Q: What chemical problem does this site on the plasmid stabilization protein from Actinomycetes pose for an antibody?

A: It is rich in arginine, with a few acidic and hydrophobic side chains spread over strands and loops. A binder has to cover the nonpolar patches while compensating any charges it takes out of water.

Q: Here is the target: MRISFHPDVLKQLQRLARAELETALQLIIGLSHDPRPVNAKKLVGSQRDWRARFGQYRVVYSIDDVAGEVTVFNVAKRSDAYR

And here is the starting antibody Fv: VH: EVQLVESGGGLIQPGGSLRLSCAASGLTISKYAMSWVRQAPGKGLEWVSVILFRGNIAYADSVKGRFTISRDNSKNTLYLQMNSLRAEDTAVYYCARLGSEFNSWGQGTLVTVSS VL: DIQMTQSPSSLSASVGDRVTITCQASQDIYDELNWYQQKPGKAPKLLIYDASNLKTGVPSRFSGSGSGTDFTFTISSLQPEDIATYYCQQTDDAAGTFGQGTRLEIK

This is the structural model for those sequences.
């Protein structure tokens, strides 16, 4: 799966501490191999939007199985990631 | 500073319709999950509906099919269209941003459904 | 939906008492729990976010603890202005359901 980023996410990643940034990038890269890991849930009211956990953070992303693409829309602590 | 101001409440007969509005300032509603929460007189808080920044929508089972959440991003305004109103819909309705740390509520608007 | 069970429904205590309110989630919500104070005729006010974090400007006598399914809210020394109804809310999903509330009165 190809990974794309909403511009807001690049800013959100820049604000993370180094250890948290490394964990976030490992999770996001892992979505290219498995876009539905065990720590992910489909968002309420959603067809293609998901969130996955790492520590106190959530990554909000969409899956397009036809295009073979995952788009990351938000990285933030807990429910703030649902924005 | 964030302000959320609800309006459109009032007295309506069962089976009637109302549209609630929530005008926001100091906050761009299209960037955040926005919720409606209601409270019947003397009762607890009940989550009603949410719209996420990407437009995903969910409803409480008690209002599905009768209520519609929407927003007008150009007016920075959240709406709740309430149809087929029942006596149990009588409540103060709050517009809210219900994040973790960042949390904002309006003052509420009273909807009374009575014969 | 995630169900939140809050107890007690009401509580009467004296000024200076330690007050404890509990909330139980129907499934693991990690630390995704907020506590609110609501006074009559007012909107709810956030006190505690993410189970244990005190909102800026909230007095330090308020605290929260717990994770998973069991959560506790504590007022270490009750003050007269703490008369209110208190609610928990899960924030694990965006359909943020509430406990039924605890009405707190001063003896």
């Amino acid at each position: 799966m190809r990974i794309s980023f909403h511009p807001d996410v690049l800013k959100q990643l820049q604000r993370l501490a180094r250890a948290e940034l490394e964990t976030a990038l490992q999770l996001i890269i892992g979505l290219s191999h498995d876009p539905r890991p065990v720590n992910a849930k489909k968002l309420v009211g959603s067809q293609r939007d998901w969130r996955a956990r790492f520590g106190q953070y959530r990554v909000v992303y969409s899956i397009d199985d036809v295009a073979g693409e995952v788009t990351v829309f938000n990285v933030a602590k807990r429910s703030d990631a649902y924005r | 500073e964030v302000q959320l101001v609800e309006s459109g409440g009032g007295l309506i007969q069962p089976g009637g319709s109302l549209r609630l509005s929530c005008a926001a300032s100091g906050l761009t509603i299209s960037k955040y999950a926005m919720s409606w929460v209601r409270q019947a007189p003397g009762k607890g808080l009940e989550w009603v509906s949410v719209i996420l920044f990407r437009g995903n929508i969910a409803y409480a089972d008690s209002v599905k099919g009768r209520f519609t959440i929407s927003r007008d991003n150009s007016k920075n305004t959240l709406y709740l269209q309430m149809n087929s109103l029942r006596a149990e819909d009588t409540a103060v309705y709050y517009c809210a941003r219900l994040g973790s740390e960042f949390n904002s509520w309006g003052q509420g608007t009273l909807v009374t459904v009575s014969s | 939906d995630i169900q939140m069970t809050q107890s007690p429904s009401s509580l009467s205590a004296s000024v200076g008492d330690r007050v404890t309110i509990t909330c139980q989630a129907s499934q693991d919500i990690y630390d995704e729990l907020n506590w609110y104070q609501q006074k009559p005729g007012k909107a709810p006010k956030l006190l505690i976010y993410d189970a244990s974090n005190l909102k800026t400007g909230v007095p330090s006598r308020f605290s929260g603890s717990g994770s998973g399914t069991d959560f506790t809210f504590t007022i270490s020394s009750l003050q007269p202005e703490d008369i209110a109804t208190y609610y928990c809310q899960q924030t694990d999903d965006a359909a943020g359901t509430f406990g039924q509330g605890t009405r707190l009165e001063i003896k």

How do they meet?

A: Every structure and outcome here comes from prediction, and none is measured. Numbering is sequential along each chain; antibody residues carry VH or VL, and target residues have no prefix.

VL D31, VL E32, VL D50 and VL D92 form salt bridges with the basic surface. VH R54 pairs with D49, while VH A33 and VH F53 hydrogen-bond to R83, backbone to backbone.

Q: What does VL Y30I do?

A: It ranks about the same, so the start remains the working design. Isoleucine rests against R53 as tyrosine does, which suggests that this contact needs neither the ring nor the hydroxyl.

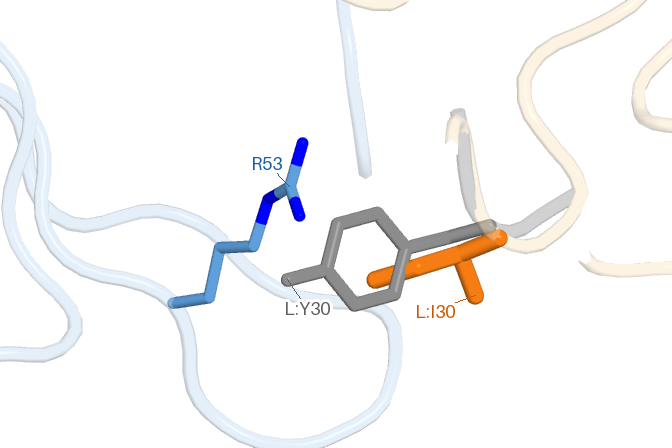
VL Y30I is shown beside R53, with the old side chain gray, the new one orange and the target blue. The close-ups each come from a single predicted structure, whose polar contacts are dashed; the text counts only contacts that most of the models share.

Q: What about VH R54L/N56Y/A58S?

A: That is a large predicted loss. In the working design, VH R54 lies against F73 and pairs with D49, VH N56 hydrogen-bonds to S46, and VH A58 touches V44. The mutant cannot be placed reliably. Removing the charge that faces D49 is a plausible cause, but the substitutions cannot be separated.

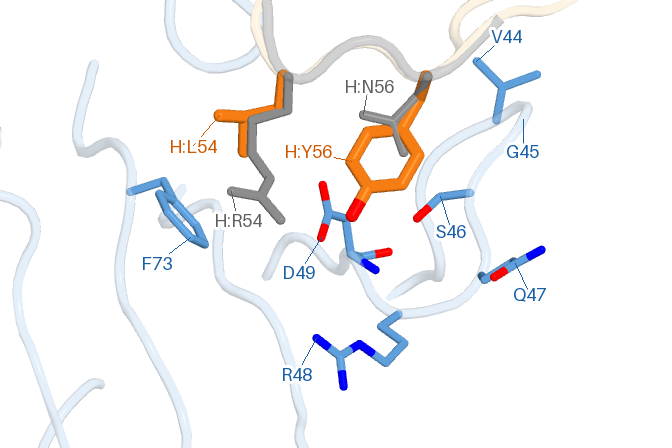
VH R54L/N56Y is overlaid on the earlier pose near V44, S46, D49 and F73.

Q: How does VH L52D fare?

A: It ranks far better and becomes the working design. The leucine only grazes L43, V44, Y82 and R83, whereas the aspartate sits against Y82. VH A33 gains packing with Y82 and R83, and VH F53 trades its packing with R83 for V60. Backbone hydrogen bonds from VH S100 to S79 and VL D92 to Y82 disappear.

The aspartate makes no salt bridge, so the benefit may come from a smaller, polar side chain letting the target's tail settle against VH.

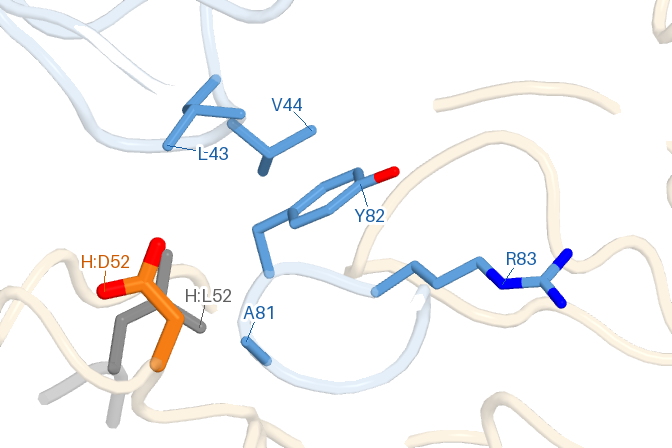
VH L52D is shown with L43, V44, A81, Y82 and R83.

Q: With that carried forward, what does VL A95S do?

A: The prediction is essentially unchanged, and alanine stays. Either side chain only brushes V44, so the hydroxyl seems to find no useful partner. VL T91 loses its packing against R83 at no evident cost.

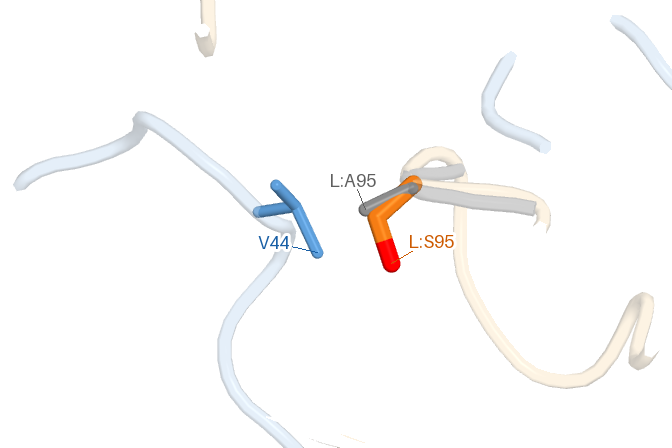
VL A95S is shown beside V44.

Q: And VL D93S?

A: It also ranks about level and is not kept. The aspartate forms a salt bridge with K41 and touches V44, while serine merely skims R83. The backbone hydrogen bond from VL T91 to R83 goes too. The salt bridge may be dispensable because K41 also pairs with VL D92.

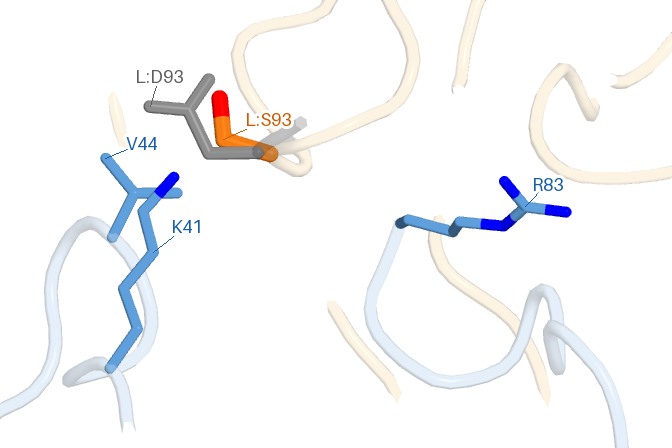
VL D93S appears with K41, V44 and R83.

Q: What happens with VH N56H?

A: It is expected to hurt, so asparagine stays. Both residues lie against G45 and S46 and hydrogen-bond to D49. Histidine also presses against D49, while VH R54 loses its own packing there. The larger ring may be crowding its neighbour.

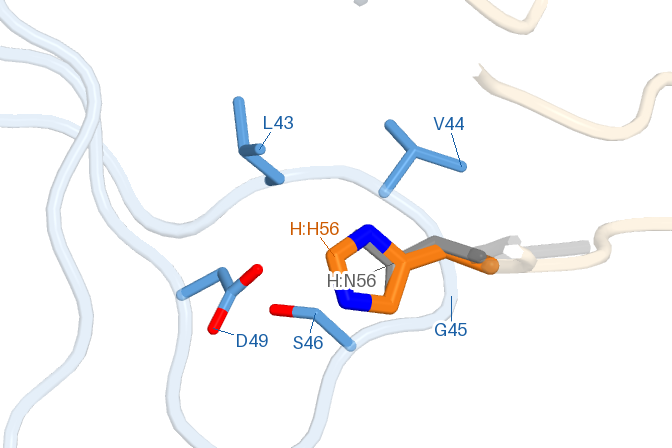
VH N56H is shown near G45, S46 and D49.

Q: Suppose VH A58G is combined with VL Y30I/K55H?

A: That gives a predicted gain, and all three enter the working design. VH position 58 still only grazes V44, VL position 30 still rests on R53, and VL position 55 has no lasting target contact either way. Elsewhere, VL D93 gains packing with K41 and VL A94 with V44, while VL D50 loses a salt bridge to R83.

The local contacts do not explain the gain. VL Y30I alone is neutral in the starting design, and neither other substitution is isolated.

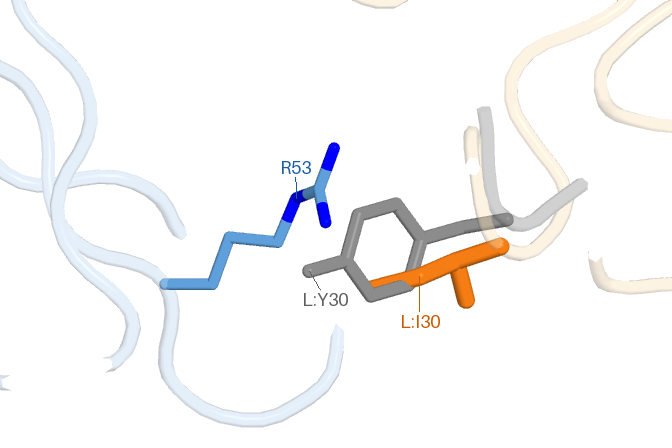
The VL Y30I substitution of this mutant is shown beside R53.

Q: From there, what does VH S100L do?

A: The mutant is predicted to bind far more weakly and is dropped. Serine sits at the fringe of R78, D80 and R83, and with leucine no dependable pose emerges. A bulky hydrophobic group probably fits poorly among those charges. A position with little contact does not necessarily have room to spare.

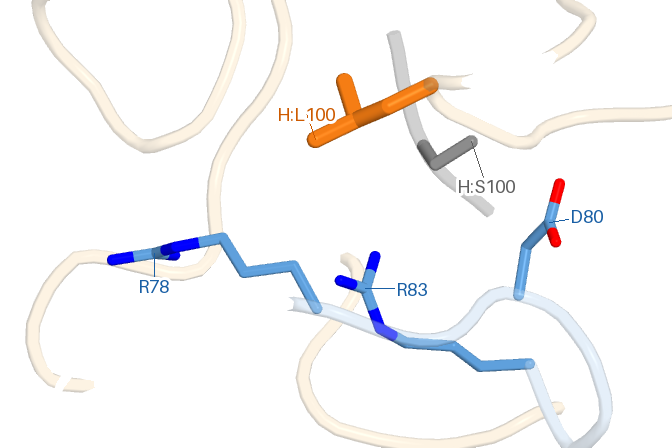
VH S100L is overlaid on the earlier pose with R78, D80 and R83.

Q: How about VH R54H/I57V with VL D31L?

A: It ranks far worse, with an uncertain pose. In the working design, VH R54 pairs with D49 and covers F73, VL D31 pairs with R78, and VH I57 hardly reaches V44 and G45. Histidine is shorter than arginine and mostly neutral, and leucine is uncharged, so lost charge pairing on both chains is a reasonable explanation.

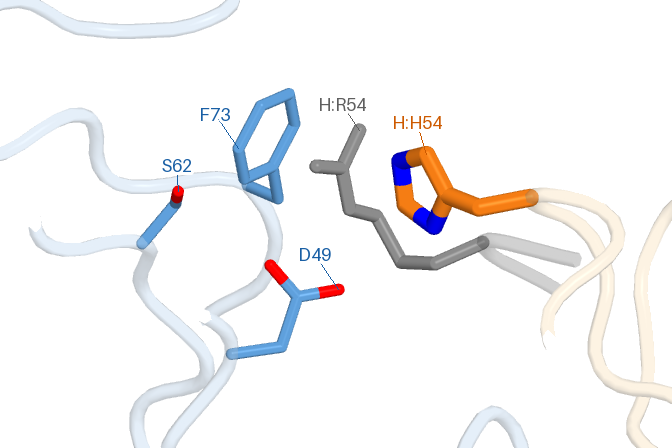
VH R54H is laid onto the earlier pose beside D49, S62 and F73.

Q: What is the prediction for VH A33S/R54G/N56L?

A: It is expected to hurt greatly. VH A33 normally nestles against Y82 and R83, with its backbone bonded to D80 and A81, while VH R54 and VH N56 both engage D49. The mutant has no trustworthy pose. Glycine and leucine cannot supply those polar side-chain contacts, though the serine may share the blame.

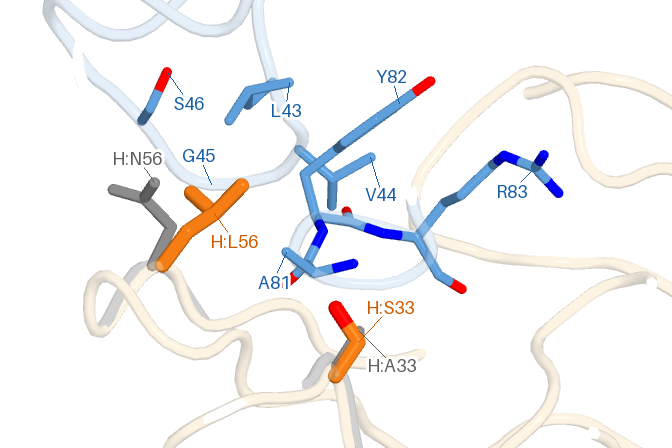
VH A33S/N56L is overlaid on the earlier pose near G45, S46, Y82 and R83.

Q: What does VL A94V change?

A: It brings a large predicted loss. Alanine touches V44, but valine meets Y82 in a shifted pose. VH A33 exchanges its backbone bonds to D80 and A81 for bonding to R83, which VH K31 also reaches. VH Y32 leaves D80, and VH D52 comes close to the like-charged D49. The branched side chain seems too large for the original fit.

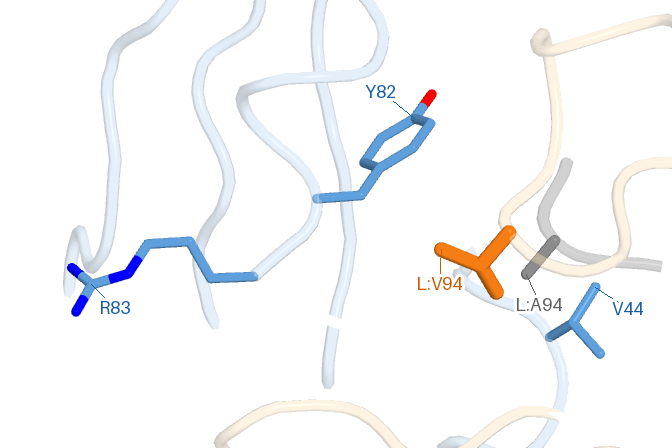
VL A94V is shown with V44, Y82 and R83.

Q: And VL D50S?

A: It makes little predicted difference, so aspartate stays. Packing and a salt bridge with R78 give way to a hydrogen bond. VL E32 also loses its salt bridge to R78, and VL A94 gains contact with R83. A neutral polar partner appears sufficient here, perhaps because VL D31 also serves R78.

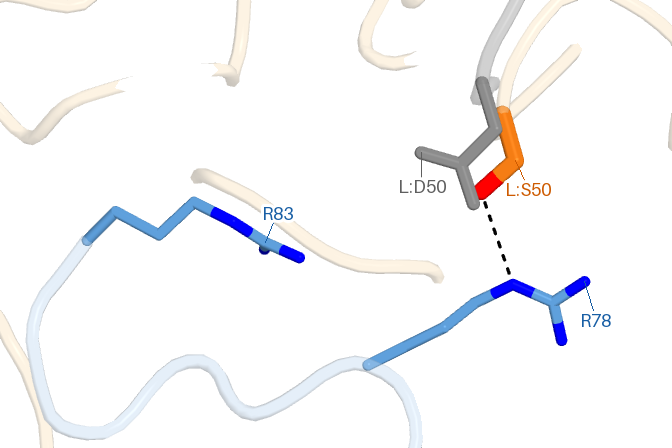
VL D50S appears beside R78 and R83.

Q: Where does VH A33L/G99M/F102Y land?

A: It ranks far worse. Beforehand, VH A33 lies close along D80 to R83, VH G99 makes a backbone hydrogen bond to R83, and VH F102 scarcely meets D80. Afterwards, the binding arrangement is unresolved. Enlarging two tiny residues could block the tail's approach, although no single substitution is shown to be responsible.

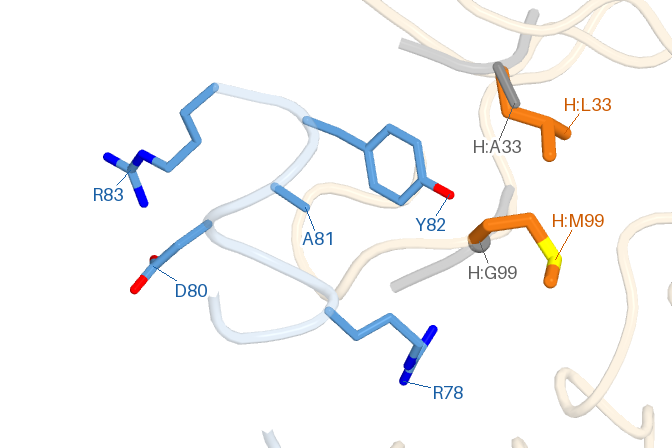
VH A33L/G99M is shown with R78, D80, A81, Y82 and R83.

Q: What about VH F53T with VL T91S/D92A?

A: Binding is predicted to be much weaker, and no convincing pose remains. VH F53 ordinarily contacts V60, F73, N74, A81 and Y82. VL D92 pairs with K41, R51 and R53, and VL T91 has a backbone hydrogen bond to R83. The mutant removes both an aromatic anchor and a well-connected charge, and either could matter.

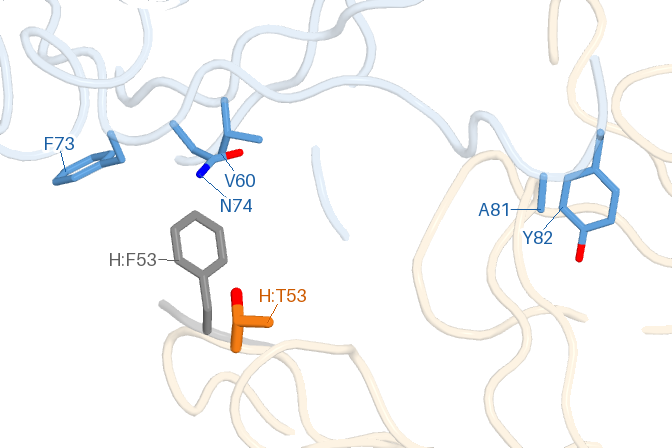
VH F53T is shown among V60, F73, N74, A81 and Y82.

Q: How does VH D52Y/N56Y/G99S compare?

A: It is a large predicted loss. The original residues fit against Y82, the G45 and S46 loop, and R83, respectively, and the mutant's contacts cannot be read with confidence. Every replacement is larger, so crowding is plausible, but its source is unclear.

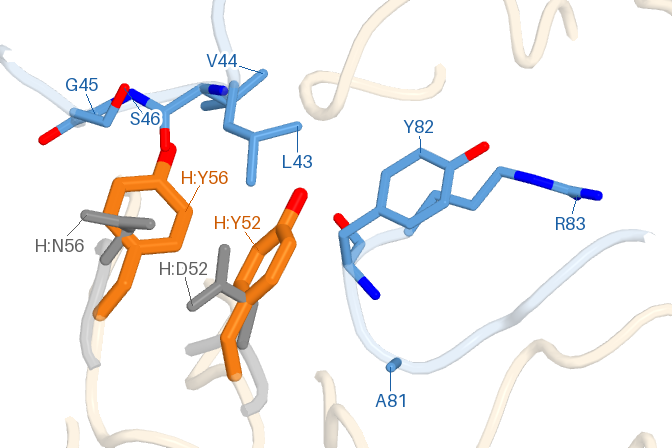
VH D52Y/N56Y is overlaid on the earlier pose near V44, G45, S46 and Y82.

Q: And VH F53V/L98P/S100D?

A: This mutant ranks far worse. Valine touches only R83 instead of the broad patch under the phenylalanine. Proline loses the leucine's faint contact with R83, and aspartate just grazes S79. The pose moves, VH Y32 leaves D80, and VH A33 loses its backbone bonds to D80 and A81, though VL E32 gains packing with R78. The missing ring, a constrained backbone and an acid near D80 could each contribute.

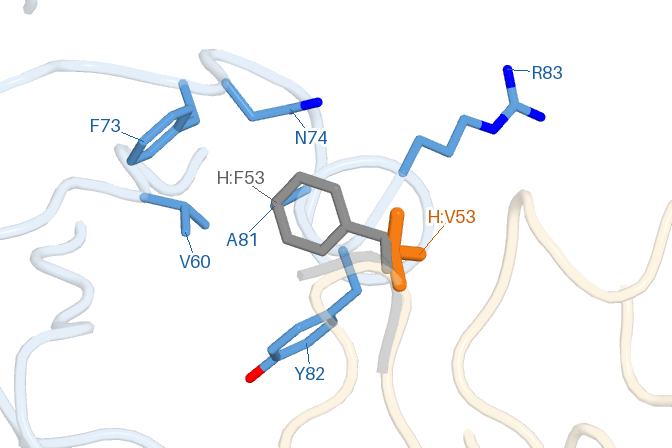
VH F53V is shown with V60, F73, Y82 and R83.

Q: What does VH A33S do by itself?

A: It is predicted to bind more weakly, so alanine stays. Serine only brushes Y82, giving up the alanine's packing on the tail and its backbone bonds to D80 and A81. VH D52 also loses packing with Y82, as does VL D93 with K41. Even a hydroxyl seems enough to disturb this close fit.

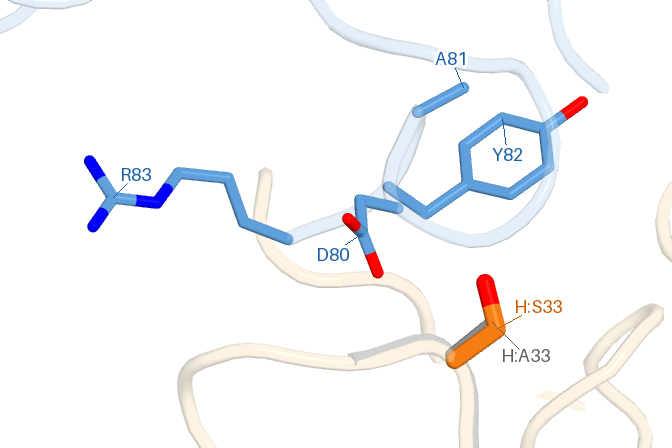
VH A33S appears with D80, A81, Y82 and R83.

Q: What happens with VH N56D?

A: It is expected to hurt badly and is not kept. Asparagine lies against G45 and S46 and hydrogen-bonds to D49, whereas the aspartate mutant has no reliable pose. The shapes are nearly identical, so the likely cause is replacing a hydrogen-bond donor with a negative charge beside D49.

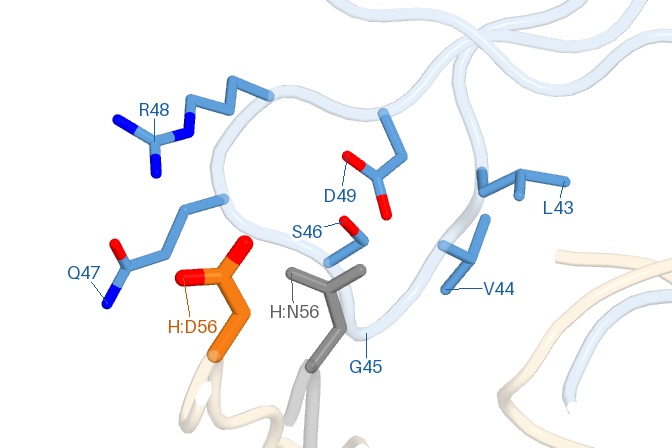
VH N56D is laid onto the earlier pose near G45, S46 and D49.

Q: Which design is best overall?

A: The one carrying VH L52D/A58G and VL Y30I/K55H. It ranks far better than the start, and its interface is predicted with confidence.

Its sequence is: VH: EVQLVESGGGLIQPGGSLRLSCAASGLTISKYAMSWVRQAPGKGLEWVSVIDFRGNIGYADSVKGRFTISRDNSKNTLYLQMNSLRAEDTAVYYCARLGSEFNSWGQGTLVTVSS VL: DIQMTQSPSSLSASVGDRVTITCQASQDIIDELNWYQQKPGKAPKLLIYDASNLHTGVPSRFSGSGSGTDFTFTISSLQPEDIATYYCQQTDDAAGTFGQGTRLEIK

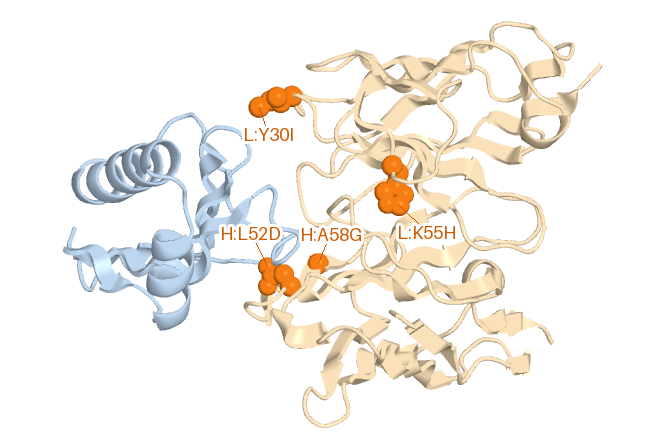
The whole final complex shows the target in pale blue, the binder in pale orange and the side chains that differ from the start as orange spheres.

Q: What does this target want from a binder?

A: The predictions favor a close fit around the tail from D80 to R83. That means alanine at VH 33, aspartate rather than leucine at VH 52, and small residues at VH 100, VL 94 and probably VH 99. Beside D49, they favor the compact hydrogen-bond donor VH N56. The aromatic VH F53 over V60, F73 and Y82 and the positive VH R54 at D49 also appear to carry the interface, though both are changed only in combinations.

Across the basic surface, the favored design presents acids at VL 31, VL 32 and VL 92, while those at VL 50 and VL 93 can each give way to serine. VL 30 accepts tyrosine or isoleucine against R53. The predictions argue against extra bulk around the tail, a negative charge next to D49, and combinations that strip away the aromatic anchor or the main charge pairs.